Side chains at the interface of a minibinder and a TSP type-1 domain

Let us begin with the surface the binder covers: a largely hydrophobic stretch of strands, loops and a short helix on a TSP type-1 domain of mouse thrombospondin type-1 domain-containing protein 7B.

The target sequence is: SYRWKPQKWSSCILVPESIRQGRTGTSEACGKGLQTRAVSCISDDNQSAEMTECLKQMNGMPPLVQECTIPCR

Our 90-residue starting minibinder is: DREDEELADYFVAVFAEVHGIRGLRFLRRYRVRDKNGNLYLLNVYYDVVEREYDAYLFNVRRRTLSLKFSGRDLDELLNQIFDNFPPIEN

A model of the two together, with the target as the first chain:
Amino acid sequence: SYRWKPQKWSSCILVPESIRQGRTGTSEACGKGLQTRAVSCISDDNQSAEMTECLKQMNGMPPLVQECTIPCR
Amino acid sequence: DREDEELADYFVAVFAEVHGIRGLRFLRRYRVRDKNGNLYLLNVYYDVVEREYDAYLFNVRRRTLSLKFSGRDLDELLNQIFDNFPPIEN
């Protein structure tokens, strides 16, 4: 059988500078952010597998990007 | 809707920035569903650096970027994706 193997989440990233589009006018150190990770499909032998094998199971796909929050104060 | 499209674009941009993907050129977007009825936006790009097509699934309800698909032949890539995530007609 096959399973999704997610890597660890990155730290919560407020807004990468390269895509900052005026969401805030200040250098806030807290608030809404995003975290990312790589995800792969692996077999029972921990070998790399085609993504379609994991898709056949129809169980929830682990996300590559999701929202997170850096607490203020 | 338009807000969901902007969010999908933003999530892809953040993923690309963090993972060093620099060549993405947007091609098109599809609305697709899985077998359970979940709605996704499928953002399709051409990567001019890697010379391949990349497609990303954004789960509208969960507000997550779920999967990335890659391939050198756009029609084959889309067929693979649509087998599991058929597009929705408007």

The binder's first helix lies across target I19, L34 and V65. Its fourth strand pairs with the backbone of target L64 and V65 and reaches M51 on the target's helix, beside which the binder's second helix also sits. All structures here are computed rather than measured, as is every verdict on whether binding rises, falls or holds.

1. We start with N84F, in the binder's second helix, and it brings a predicted gain. The asparagine only grazes target L55, whereas the phenylalanine rests against T52, L55 and K56. The ring probably helps by covering the leucine and the nonpolar parts of its neighbours. We carry N84F forward.

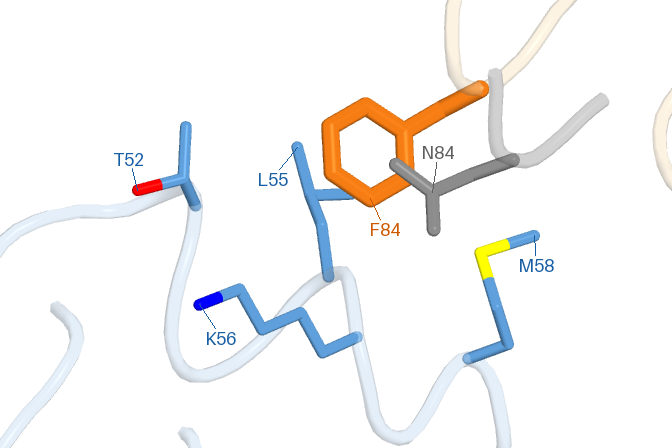
N84F, with the old side chain gray, the new one orange, and target T52, L55, K56 and M58 blue. The close-ups each come from a single predicted structure, whose polar contacts are dashed; only those that persist from model to model count as bonds in the text.

2. F69Y, in the fourth strand, is predicted to be tolerated, with no real change. Phenylalanine touches target M51 and L55, while tyrosine keeps only M51. Other contacts come and go, the added hydroxyl offers no evident benefit, and F69 stays.

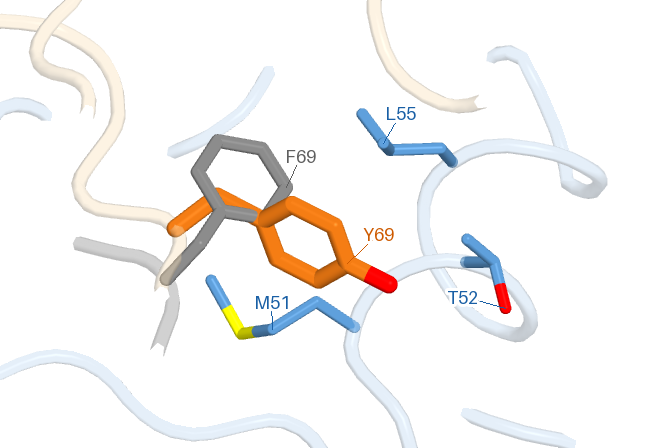
F69Y beside target M51, T52 and L55.

3. One position back along that strand, K68I makes a poorer predicted binder. Isoleucine settles against target L64, which the lysine merely brushes, but binder F15 loses L64, and binder Q80 and F84 lose target T52. The new hydrophobic contact may come at the expense of existing packing. We keep K68.

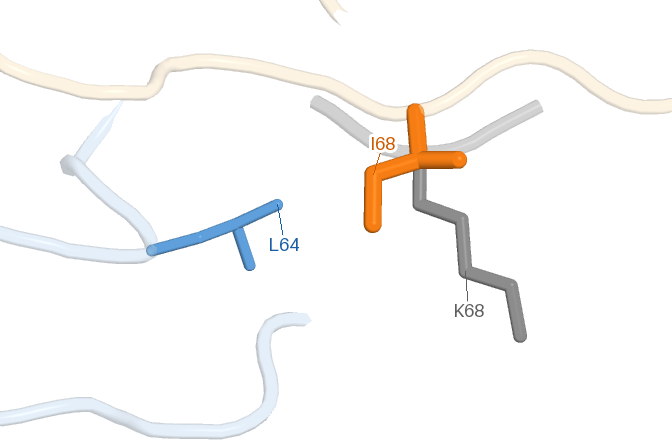
K68I beside target L64.

4. F11V and V14N in the first helix, with L65V in the fourth strand, produce a large predicted loss. Beforehand, these residues together cover target L34 and V65, and binder L65 pairs with the target backbone. Afterwards, the binder cannot be placed reliably, so we cannot read new contacts. Smaller or more polar side chains plausibly undermine this hydrophobic patch, but no single substitution can be blamed, and none is kept.

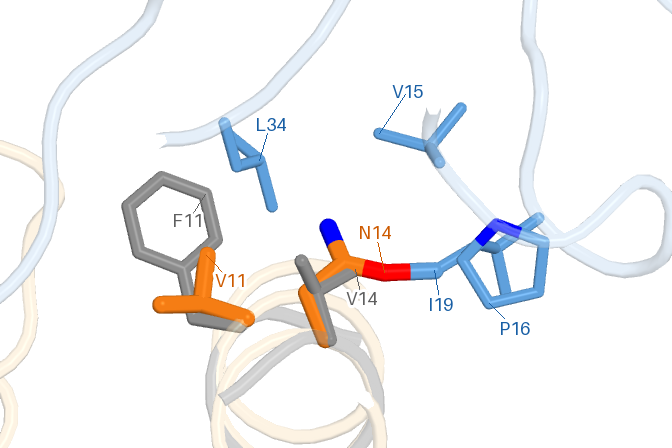
V14N and F11V near target V15, P16, I19 and L34, with the old binder overlaid on the new pose.

5. F11Q, together with V44A in the second strand and T64L in the fourth, is predicted to be neutral. Glutamine retains target V65 but gives up L34, leucine trades the threonine's contacts with target P63 and Q66 for V65, and position 44 has no lasting contact either way. A salt bridge forms between binder E6 and target R20 as one between binder R63 and target E67 breaks, so the effects may cancel. The best design so far stands.

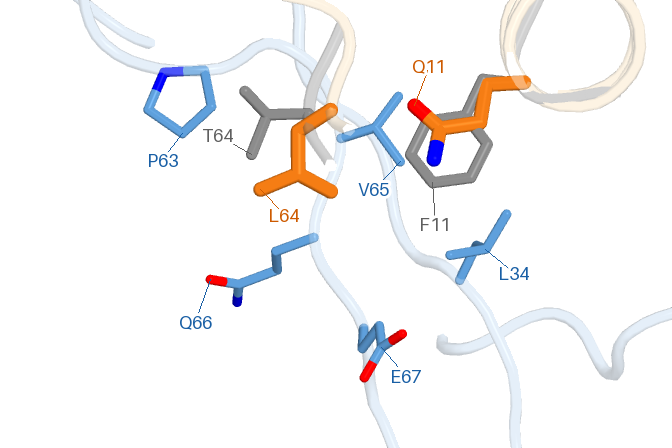
F11Q and T64L among target L34, P63, V65, Q66 and E67.

6. F69H, in the fourth strand, is predicted to be advantageous. Histidine holds target M51 and releases L55, while binder L67 gains M51. Tyrosine also releases L55, without benefit, so that alone is no explanation. Perhaps the smaller ring lets its neighbours settle more closely. We carry F69H forward.

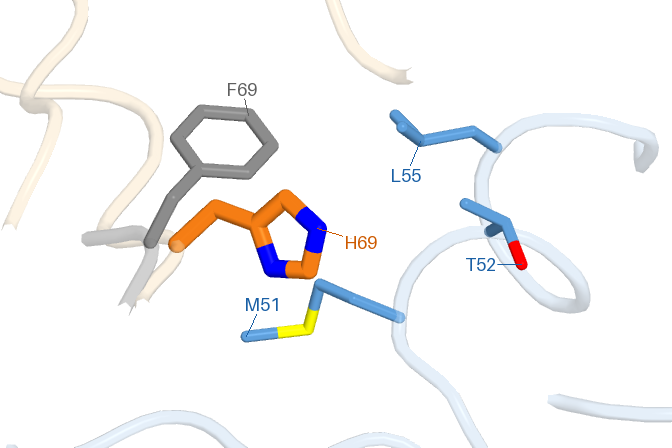
F69H beside target M51, T52 and L55.

7. Reversing a charge in the first helix with E17R gives neither a predicted gain nor a loss. Neither side chain engages the target consistently here, which may explain the indifference. Elsewhere, binder T64 picks up target Q66 and binder F15 leaves target T36. The glutamate remains.

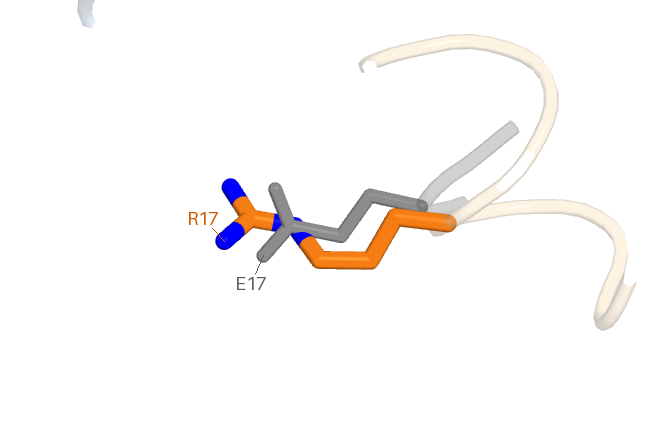
E17R on the binder, with no target residue near enough to draw.

8. Combining F11Q and F15Y in the first helix with S66V in the fourth strand yields a slight predicted gain. Glutamine keeps target V65 without L34, and tyrosine keeps target T36 and L64 without V65. Valine lies against target M61, which serine only skims, and binder R62 and T64 gain hydrogen bonds to the backbone of target M61 and V65, respectively. A nonpolar side chain that favors strands may suit a place beside methionine, but the credit belongs to the set. All three go forward.

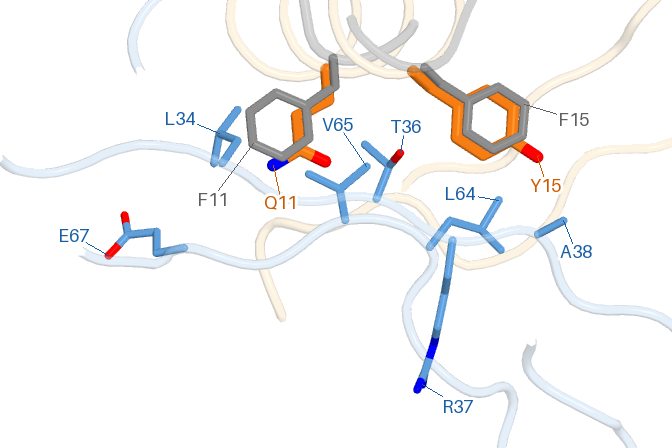
F15Y and F11Q with target residues including L34, T36, L64 and V65.

9. At the same positions, Q11Y, Y15M and V66E are predicted to be damaging. Tyrosine regains target L34, methionine exchanges target T36 for V65, and glutamate still meets target M61. The hydrogen bonds from binder R62 and T64 disappear. That, or a charge beside the nonpolar methionine, could account for the result, though we cannot separate the causes. We set this variant aside.

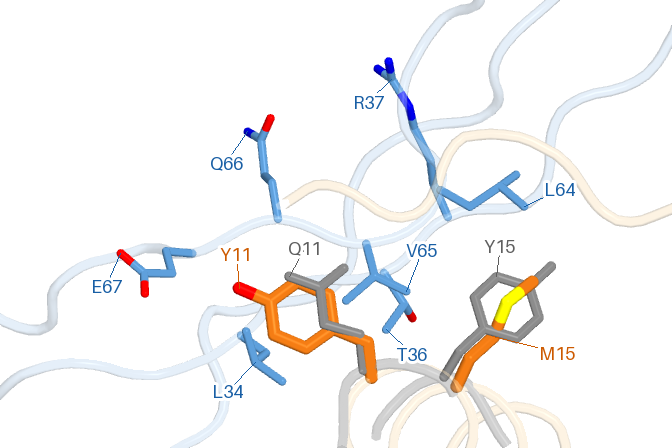
Y15M and Q11Y with target residues including L34, T36, L64 and V65.

10. V14I, in the first helix, is predicted to be tolerated. Valine nestles against target P16 and L34, whereas isoleucine makes only glancing contact with L34 and T36. The extra carbon seems to buy no packing, and we retain valine.

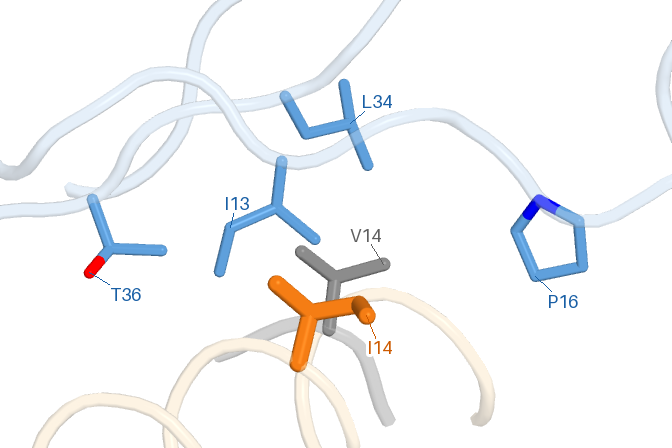
V14I near target I13, P16, L34 and T36.

11. E17R, now on the updated design, is again predicted to be neutral. This time the binder's glutamate touches target P16 and hydrogen-bonds to S18, but also sits near the target's own E17. Arginine just brushes P16. Relief of charge repulsion may offset the lost contacts, and the substitution is not kept.

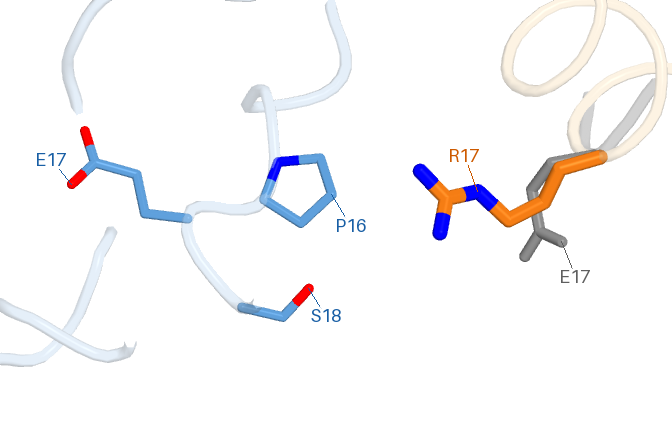
Binder E17R beside target P16, E17 and S18.

12. Q11L in the first helix, with T64M and V66L in the fourth strand, gives a poorer predicted binder. Binder L66 reaches target P63 as well as M61, but L11 scarcely meets target V65. Methionine loses both the threonine's P63 contact and its hydrogen bond to the V65 backbone, and binder R62 loses its bond too. Added hydrophobicity apparently fails to compensate in this combination, which we leave behind.

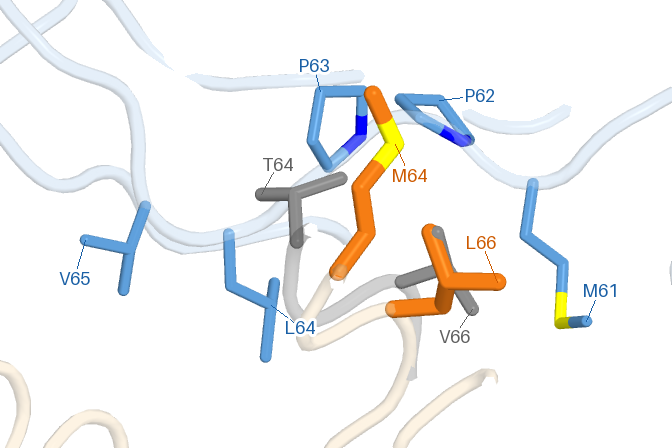
V66L and T64M along target M61 through V65.

13. L65W, in the fourth strand, is predicted to be severely damaging. Like leucine, tryptophan pairs with the backbone of target L64 and touches V65, so the local contacts do not explain it. Farther away, binder H19, H69 and Q80 lose target R37, M51 and T52, respectively, suggesting that the bulky ring may shift the binder. Leucine stays.

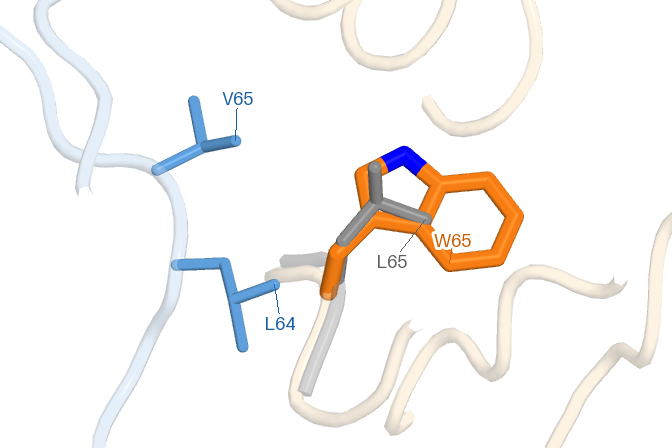
L65W beside target L64 and V65.

14. H69M in the fourth strand, with E76D and F84Y in the second helix, makes a comparable predicted binder. Methionine adds target L55 to the M51 contact, tyrosine keeps target L55 and K56 while swapping T52 for M58, and position 76 remains without a stable partner. The target's helix seems similarly covered either way. Nothing is carried forward.

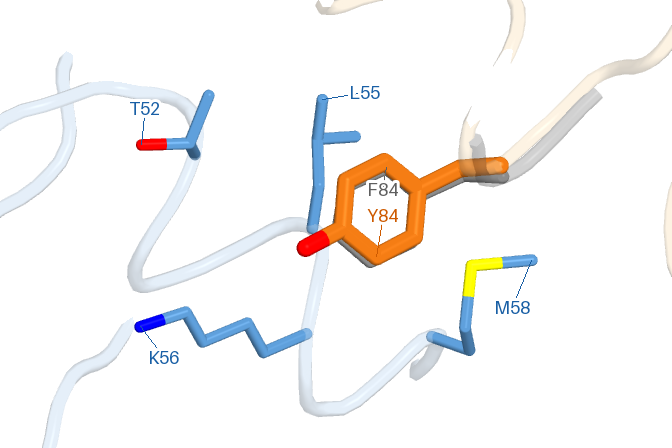
F84Y against target T52, L55, K56 and M58.

15. F84I alone is predicted to be tolerated. Isoleucine gives up target T52 and K56 but holds L55 and reaches M58. Hydrophobic contact with L55, rather than an aromatic ring as such, may be what matters here. The best design so far keeps F84.

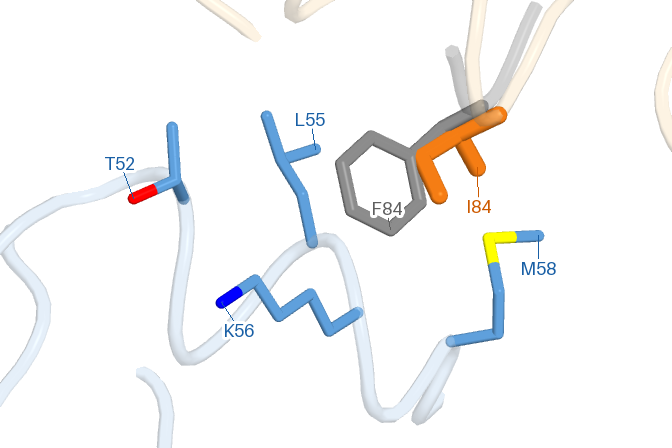
F84I against target T52, L55, K56 and M58.

16. With V66N in the fourth strand, we see no appreciable predicted gain or loss. Asparagine preserves the contact with target M61 and hydrogen-bonds to its backbone, while binder R62 stops doing so. One bond appears to replace the other, and valine stays.

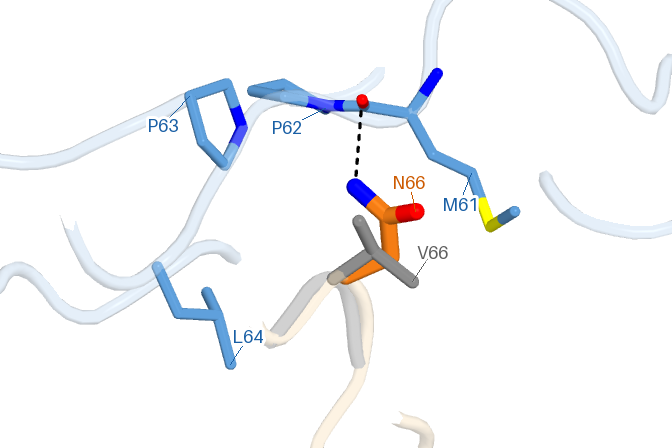
V66N beside target M61, P62, P63 and L64.

17. H69W, in the same strand, is predicted to be neutral. Both rings lie against target M51, and binder Y10 gains a hydrogen bond to the backbone of target L14 without net benefit. Since so large a ring matches histidine, small size alone cannot explain histidine's advantage over phenylalanine. We keep H69.

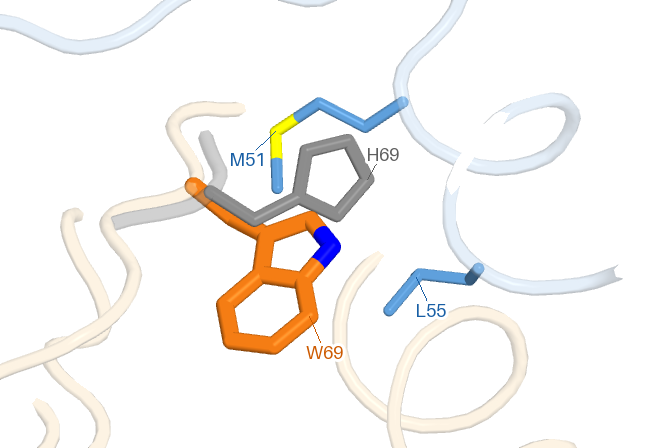
H69W beside target M51 and L55.

The best design overall is variant 8, which carries F11Q, F15Y, S66V, F69H and N84F. It is a far better predicted binder than the start, and its interface is modelled with confidence.

Its sequence is: DREDEELADYQVAVYAEVHGIRGLRFLRRYRVRDKNGNLYLLNVYYDVVEREYDAYLFNVRRRTLVLKHSGRDLDELLNQIFDFFPPIEN

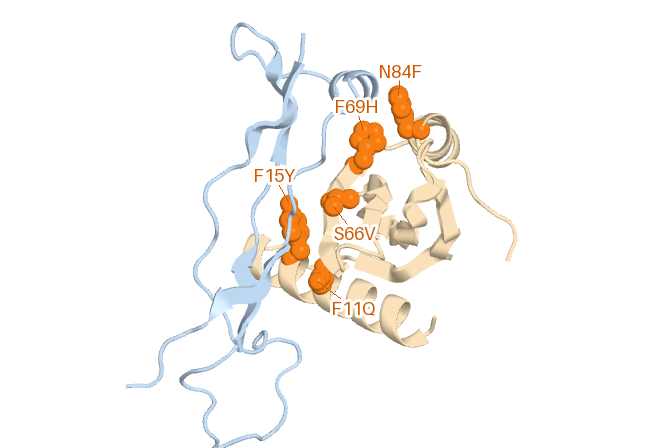
The final complex, with the target pale blue, the binder pale orange, and side chains that differ from the start as orange spheres.

So what does this target want? The predictions favor a sizeable hydrophobic side chain at binder position 84, over target L55, with phenylalanine and isoleucine both serving. Along the binder's fourth strand, they favor leucine at 65, paired with the target backbone, and accept valine or asparagine at 66, against target M61. Histidine at 69 suits target M51, and tryptophan does about as well. In the first helix, the favored design has glutamine at 11 and tyrosine at 15, though neither is tested alone. Position 14 takes valine or isoleucine, and 17 accepts either charge.

The predictions disfavor tryptophan at 65, isoleucine at 68, and stripping hydrophobic bulk from 11, 14 and 65 together. They also go against the combinations that break the hydrogen bonds from both binder R62 and T64 to the target backbone, even when new packing appears nearby.